# Fitting a minibinder to a Bacillus DUF5105 protein

An exposed strand edge needs hydrogen-bond partners, while a nonpolar surface needs side chains of matching shape. The site on this DUF5105 domain-containing protein from Bacillus offered both, with charged residues around its rim. A 66-residue minibinder had to satisfy them with a short strand and three helices.

Target sequence: MSKLTGEDGKQFNEAMAEKVRKAVLYNYEGVSSITEESVDNYFKNFKEAIRQKVKFETNVVYIDGEGKTAGVEIKSKPILISSLRTKVEDEQKRILSENPSISNPKLIKQLHDYSSSILLEAEISSTEESVRVDMYNKGDDKWHINGEDITKLPRILYKP

Starting binder: MKERIEAADFSPEQLARARSILDDLRAFLRGDSIVEAMMQAILRLGRDESGEPPSDFFFFALDLVR

This is the structural model for those sequences.
Amino acid sequence: MSKLTGEDGKQFNEAMAEKVRKAVLYNYEGVSSITEESVDNYFKNFKEAIRQKVKFETNVVYIDGEGKTAGVEIKSKPILISSLRTKVEDEQKRILSENPSISNPKLIKQLHDYSSSILLEAEISSTEESVRVDMYNKGDDKWHINGEDITKLPRILYKP
Amino acid sequence: MKERIEAADFSPEQLARARSILDDLRAFLRGDSIVEAMMQAILRLGRDESGEPPSDFFFFALDLVR
């Protein structure tokens, strides 16, 4: 007996993680020595940062007459990634002091991994961001976010 | 989490549905599914037409160094 979203969601996440890992590594190809572990740790740490630091306000703005679709508004003050800049710059100085001949690709990897390790120290925005998404009930009395709207969510999670 | 229902004419049945919607949304926003949303968004990122890596959250250290 198959499970629809719970256990299948975990299996889907592993396949998706592999695709994302490849996409990220391709974008760093020739630029940095970022590894699969670096990518995995960044996602793990970012998930934890969202869980601890991002507070969501949610509002149902409509439900259709058939009660099967709805519009919701999601607001939050996103994580300010750039608020880590001074700490990352200080770490860069430390690394160069200890290894003046480090290559740029290795330096970028170490700064990426350091930034990943301190995500919980990032500030959150003083300005709320908002997105509107549609949700559907697929007959199992559970509501799901429209897949085409999922790409709107980064706007309320973080800012560069 | 601050949750709200703003359609002024919701019937009692619609209010119950709205609460169910908010419960499922809360579970999504707190669960592993938010990571899936980020993964899907990142899959749409790629090098620009000049070949430069995207300037986004996974590539933040690159922006600081360059």
């Amino acid at each position: 007996m198959s499970k629809l979203t719970g256990e299948d969601g975990k299996q889907f996440n592993e396949a998706m993680a592999e695709k994302v890992r490849k996409a990220v590594l391709y974008n760093y190809e020739g630029v940095s020595s970022i590894t699969e572990e670096s990518v995995d740790n960044y996602f793990k740490n970012f998930k934890e940062a969202i869980r601890q630091k991002v507070k969501f306000e949610t509002n149902v703005v409509y439900i259709d007459g058939e009660g099967k679709t709805a519009g919701v508004e999601i607001k939050s003050k996103p994580i300010l990634i750039s608020s880590l800049r001074t700490k990352v710059e200080d770490e860069q100085k430390r690394i160069l002091s200890e290894n003046p001949s480090i290559s740029n690709p290795k330096l970028i990897k170490q700064l990426h991994d350091y930034s990943s390790s301190i995500l919980l120290e990032a500030e959150i925005s003083s300005t709320e961001e908002s997105v509107r998404v549609d949700m559907y009930n697929k007959g199992d009395d559970k509501w799901h976010i429209n897949g085409e709207d999922i790409t709107k969510l980064p706007r309320i999670l973080y800012k560069p | 989490m601050k949750e709200r229902i703003e359609a002024a004419d919701f019937s009692p049945e619609q209010l119950a549905r709205a609460r169910s919607i908010l419960d499922d949304l809360r579970a999504f926003l707190r669960g592993d599914s938010i990571v899936e949303a980020m993964m899907q968004a990142i899959l749409r990122l790629g090098r620009d037409e000049s070949g430069e890596p995207p300037s986004d959250f996974f590539f933040f250290a690159l922006d600081l160094v360059r």

All structures and outcomes here were computed, not measured. Each step was compared with the reference, the best design up to that point. Edited residues belong to the binder, and the partners they touched belong to the target.

## Step 1: I21V/V35D

Ile21, in the first helix, lay against Val60, Ile63 and Trp143, while Val35, in the second, touched Phe43 and Lys47. Predicted affinity decreased. Val21 traded Ile63 for Ala70. Asp35 formed a salt bridge with Lys47 but left Phe43, and binder Asp32 lost its own bridge to that lysine. The new charge may merely have displaced an existing ion pair while sacrificing nonpolar contact.

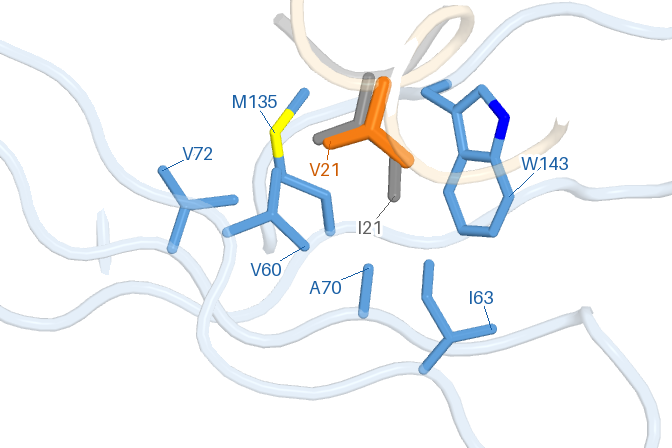
I21V near Val60, Ile63, Ala70 and Trp143, with the old side chain gray, the new one orange and target residues blue. These views use one predicted model apiece and draw its polar contacts as dashes; a bond that most other predictions lack is treated as absent in the text.

## Step 2: Q14I/F57K

Gln14 grazed Ile63. Phe57, in the third helix, sat among Tyr42, Phe46 and Tyr158, with a backbone hydrogen bond to Tyr42. The modelled interaction got weaker. Ile14 remained peripheral, and Lys57 gave up those aromatic partners for Pro160, suggesting that the cluster accommodated charge poorly.

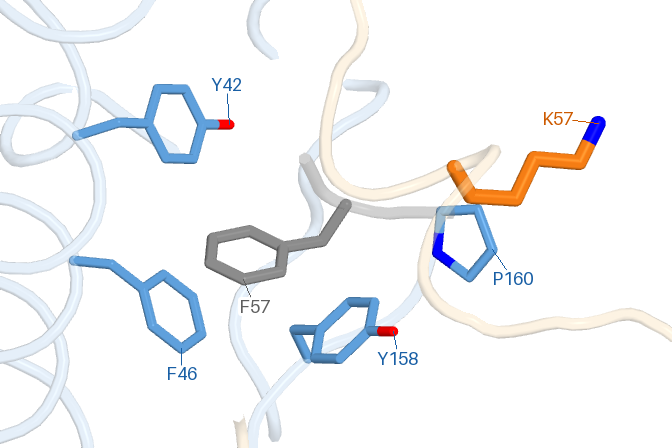
F57K with target Tyr42, Phe46, Tyr158 and Pro160.

## Step 3: E3M/L25Y/M39I

Glu3 brushed Thr58, and Met39 touched Met16, Ala17, Val20 and Phe43. Leu25, in the first helix, nestled among Thr58, Val72, Ile74, Met135 and Ile145. The variant ranked far worse. It could not be placed reliably on the target. Tyrosine may have crowded the leucine's pocket, but the edits could not be separated.

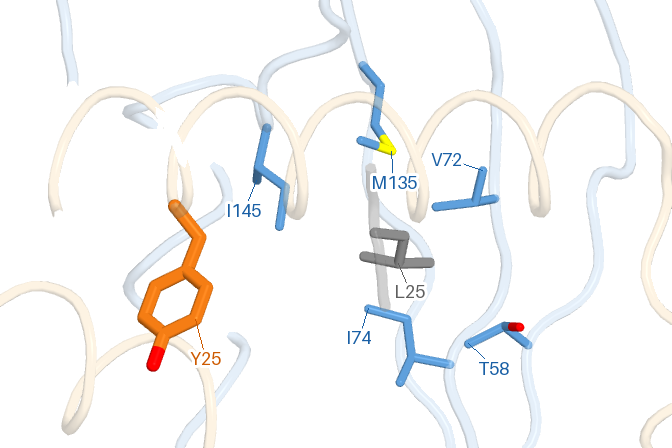
L25Y laid onto the earlier design's pose, among target Thr58, Val72, Ile74, Met135 and Ile145.

## Step 4: I21V/P54F/A61V

Ile21 again started against Val60, Ile63 and Trp143. Pro54, in a loop, touched Asn27, and Ala61, in the third helix, met Leu111 and His112. Predicted binding was improved, and this became the reference. Val21 reached Ala70, Val61 kept only Leu111, and Phe54 had no consistent partner. Binder Arg44 gained a hydrogen bond to the backbone of Gly147 as neighbouring residues met Ile150 and Thr151. The second helix may have seated better, though no single edit could be credited.

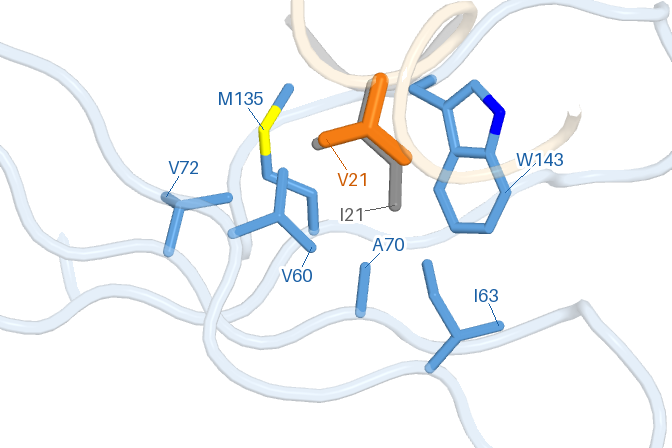
I21V among target Val60, Ile63, Ala70 and Trp143.

## Step 5: R17Q/I34L/L45S

Arg17 rested on Gly67, Ile34 on Leu157 and Leu45 on Thr151. Predicted binding was essentially unchanged, so the reference stayed. Leu34 added Phe56, while Gln17 and Ser45 only skimmed the target. Small gains and losses may have cancelled.

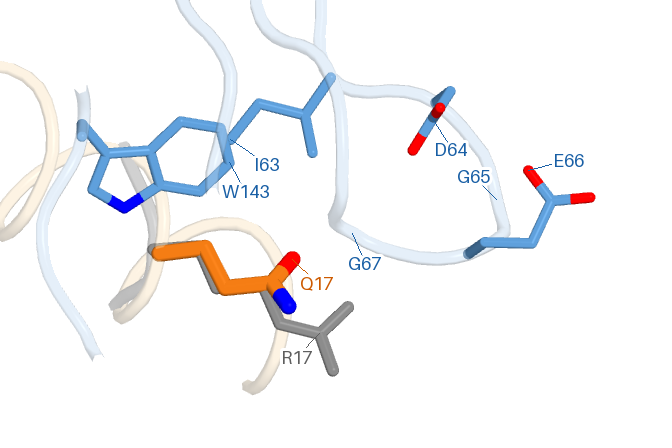
R17Q near target Ile63, Gly67 and Trp143.

## Step 6: E6V/V35A/L64T

Glu6, on the strand, hydrogen-bonded to Asn59 and Val60. Val35 touched Phe43 and Lys47, and Leu64, near the binder's end, lay across Arg85, Val88 and Glu89. Predicted affinity decreased. Val6 preserved the backbone bonds but not the side-chain one, Ala35 lost Phe43, and Thr64 hydrogen-bonded to Arg85. That bond apparently did not repay the losses.

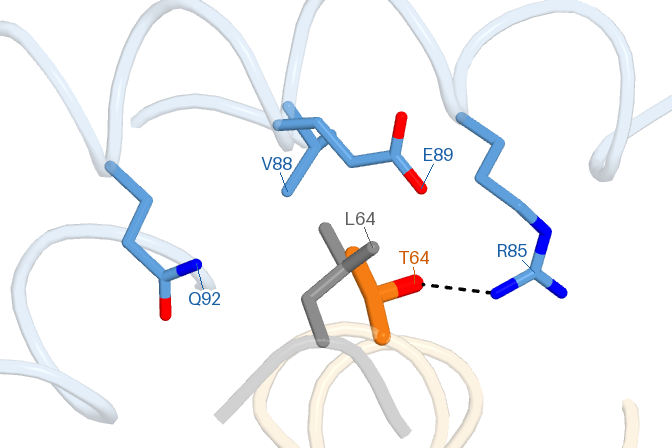
L64T beside target Arg85, Val88 and Glu89.

## Step 7: R4H/D24V

Arg4 paired through its backbone with Thr58 and Val60. Asp24, in the first helix, leaned on Trp143 and hydrogen-bonded to its backbone. This design ranked worse. His4 maintained the pairing, which needs no particular side chain. Val24 added Met135 but could not make the hydrogen bond, a plausible cost.

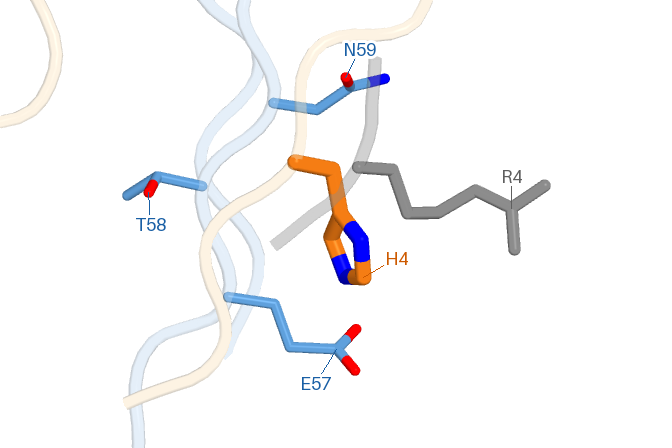
R4H beside target Glu57, Thr58 and Asn59.

## Step 8: Q40R/L62S/V65L

Gln40 lightly touched Phe12 and Ile150. In the third helix, Leu62 met Tyr28 and Ile108, and Val65 met Leu107 and Ile108. Predicted binding was reduced. Arg40 settled against Met16 and Ile150, but Ser62 lost its partners and Leu65 kept only Ile108. Thinner nonpolar packing along that helix was a likely cause.

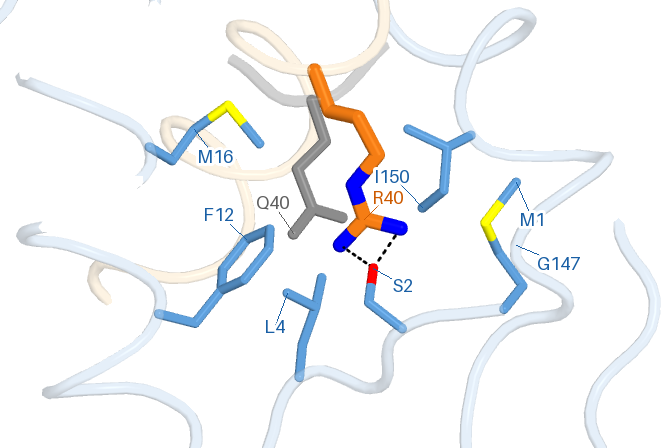
Q40R near target Phe12, Met16 and Ile150.

## Step 9: F10P/M39Y/V65A

Phe10, in the loop after the strand, covered Val60, Tyr62 and Ile63. Met39 touched Phe43, and Val65 touched Leu107 and Ile108. The modelled interaction weakened. Tyr39 added Met16, Ala17 and Val20, but Pro10 lost contact, Ala65 left Leu107, and the binder's N-terminus released Phe56. The phenyl ring may have anchored this end of the interface.

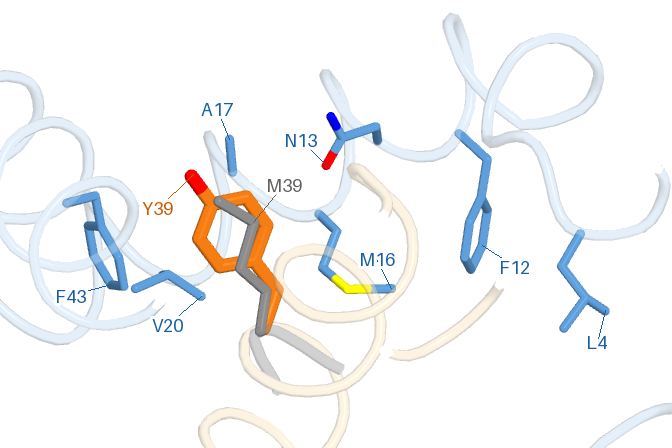
M39Y among target Met16, Ala17, Val20 and Phe43.

## Step 10: I34L/D48A/F60P

Ile34 touched Leu157, Asp48 had no regular partner, and Phe60, early in the third helix, lay on Ile81, Val88 and Ser115. Predicted affinity increased, and these edits were carried forward. Leu34 added Phe56, Ala48 stayed clear of the target, and Pro60 merely brushed Arg85. Binder Phe58 and Phe59 gained His112 and Ile81, respectively. Proline is often tolerated in a helix's first turn and may have let these neighbours resettle. I34L had brought no net gain with other companions, so the credit remained uncertain.

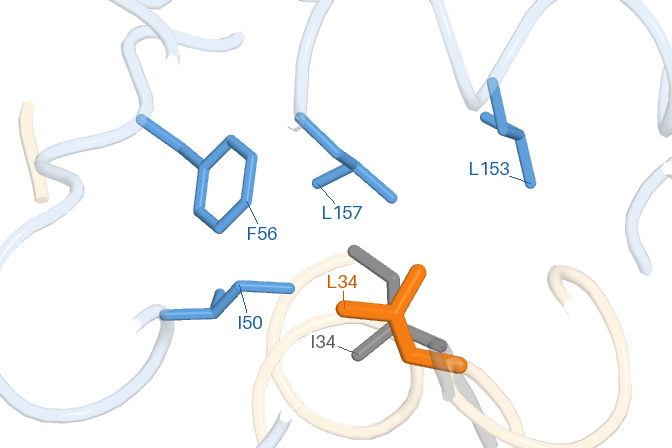
I34L near target Phe56, Leu153 and Leu157.

## Step 11: F10V/D24H/A41I

Phe10 covered Val60, Tyr62 and Ile63, Asp24 bonded to the backbone of Trp143, and Ala41 faced Ile150 and Pro154. The variant ranked worse. Val10 lost contact, as proline had. His24 touched Lys142 and Trp143 without the hydrogen bond, and Ile41 kept only Pro154. Any of these losses could have mattered.

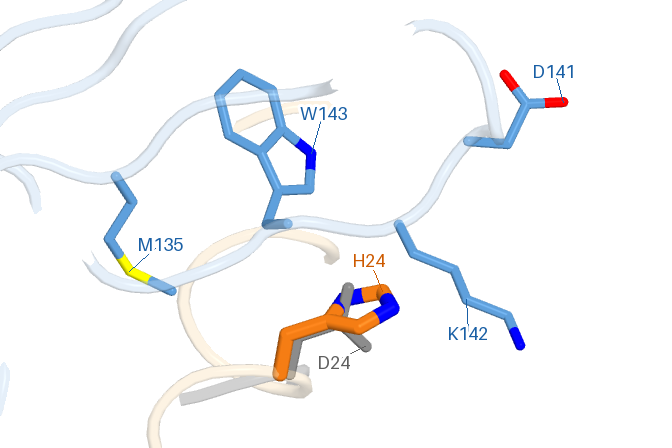
D24H beside target Lys142 and Trp143.

## Step 12: L25Y/M39L

Leu25 sat among Thr58, Val72, Ile74 and Met135, while Met39 touched Phe12 and Phe43. Predicted binding was sharply reduced. Tyr25 no longer met Val72, and Leu39 exchanged Phe12 for Val20. The rigid ring probably fitted the pocket badly, although both tyrosine variants also lacked Met39.

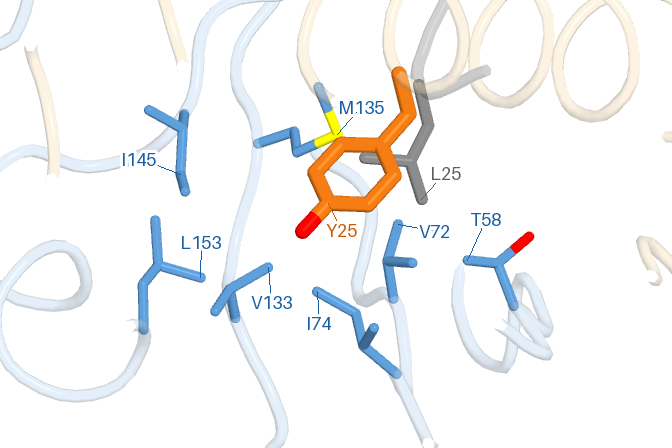
L25Y among target Thr58, Val72, Ile74 and Met135.

## Step 13: L25F/F28I/F57L

Leu25 occupied the same pocket, with Phe28 alongside on Ile145 and Leu153. Phe57 touched Tyr42, Phe43, Phe46 and Tyr158. The modelled interaction got much weaker. Phe25 gained Ile145 but lost Val72, Ile28 lost Leu153, and Leu57 kept its partners while adding Ile81. Since phenylalanine has no hydroxyl, ring bulk seemed the likelier shared problem at position 25.

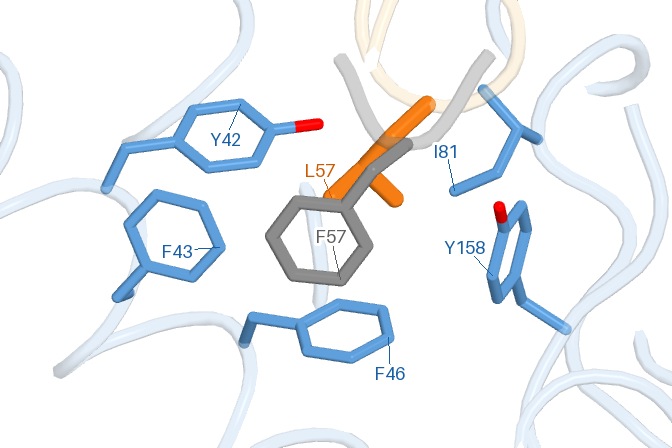
F57L among target Tyr42, Phe43, Phe46, Ile81 and Tyr158.

## Step 14: K2F/D24N/L25M

Lys2 paired through its backbone with Phe56 and Thr58, Asp24 bonded to Trp143, and Leu25 filled its pocket beside Val72. Predicted affinity decreased. All these contacts survived, and Met25 added Ile145, so the contacts did not explain the decline. Aspartate's charge or leucine's compact shape may have mattered.

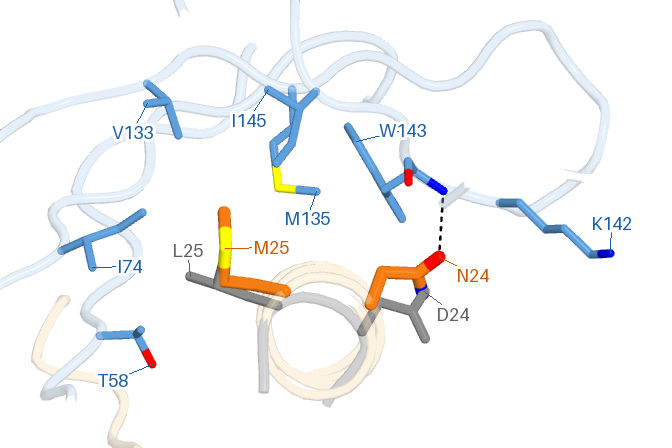
L25M and D24N near target Ile74, Met135, Trp143 and Ile145.

## Step 15: K2P/F57I

Lys2 was paired with Phe56 and Thr58, and Phe57 lay among Tyr42, Phe43, Phe46 and Tyr158. The design ranked better and became the reference. Ile57 retained Phe46, Tyr158 and the backbone bond to Tyr42. Pro2 left the target, and the strand repositioned: binder Glu3 now paired with Gly65, and binder Ile5 with Ile63. Proline lacks a backbone NH, so it may have disfavored the old pairing and allowed a better one, though neither edit was tested alone.

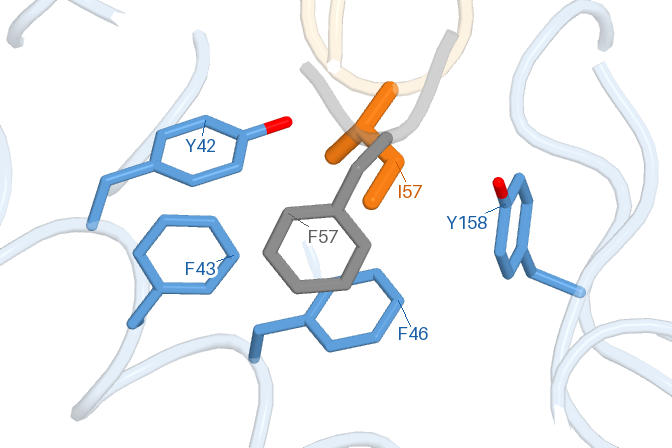
F57I among target Tyr42, Phe43, Phe46 and Tyr158.

## Step 16: E3R/F28Y/F59L

Glu3 paired with Gly65, Phe28 touched Met1, Ile145 and Leu153, and Phe59 rested on Arg85. Predicted binding was reduced. Arg3 kept the pairing and Leu59 added Ile81, Val88 and Ser115, but Tyr28 lost Met1, and binder Met38 left Pro154 and Tyr158. A hydroxyl in these nonpolar surroundings may have disturbed the packing.

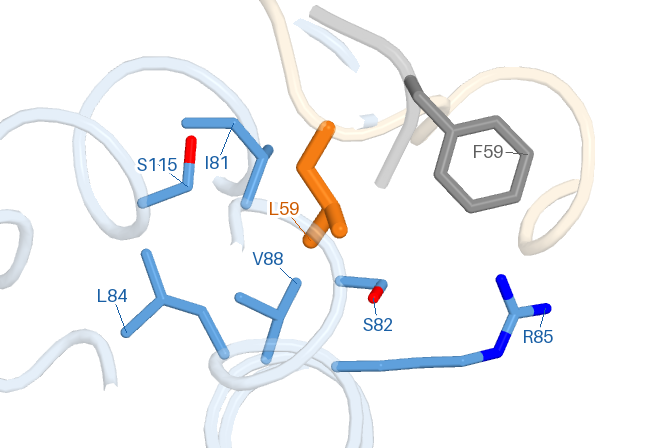
F59L near target Ile81, Arg85, Val88 and Ser115.

## The resulting design

The best design came from step 15 and carried K2P/I21V/I34L/D48A/P54F/F57I/F60P/A61V. It ranked far better than the start, with a confidently predicted interface. Binder Phe54, initially without a partner, now lay against target Val20, Ala23, Val24 and Phe43.

Final binder: MPERIEAADFSPEQLARARSVLDDLRAFLRGDSLVEAMMQAILRLGRAESGEPFSDIFFPVLDLVR

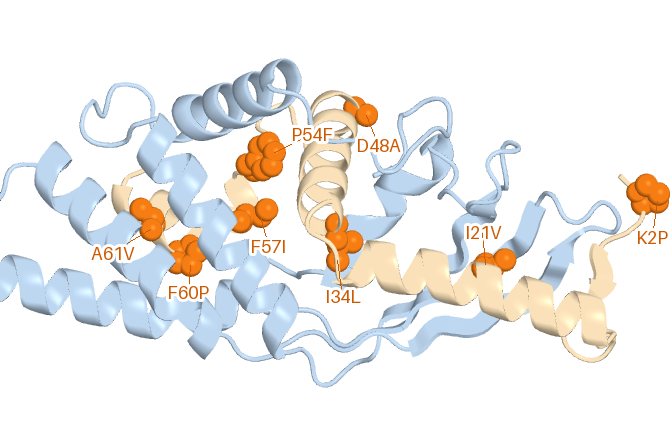
The final complex, with the target pale blue, the binder pale orange and side chains that differ from the start as orange spheres.

## What this target wants from a binder

The predictions favored nonpolar side chains of fitting shape, supported by backbone pairing along target Val61, Ile63 and Gly65. Because edits came in groups, preferences at individual positions are inferences.

On the binder's strand side, they favored Phe10 over target Val60, Tyr62 and Ile63; Asp24 bonded to target Trp143; Leu25 in the pocket by target Val72 and Ile74; and Phe28 on target Ile145 and Leu153. On the other side, they favored Val35 by target Lys47, Met39 by target Phe43, an uncharged, nonpolar residue such as Ile57 against target Phe46 and Tyr158, and nonpolar side chains at binder positions 62, 64 and 65. Prolines at binder positions 2 and 60 both accompanied predicted gains.

The clearest thing to avoid was an aromatic ring at binder position 25, present in every large predicted decline. Charge at 35 or 57, a smaller residue at 10, and trading nonpolar packing for an isolated polar contact also appeared unfavorable.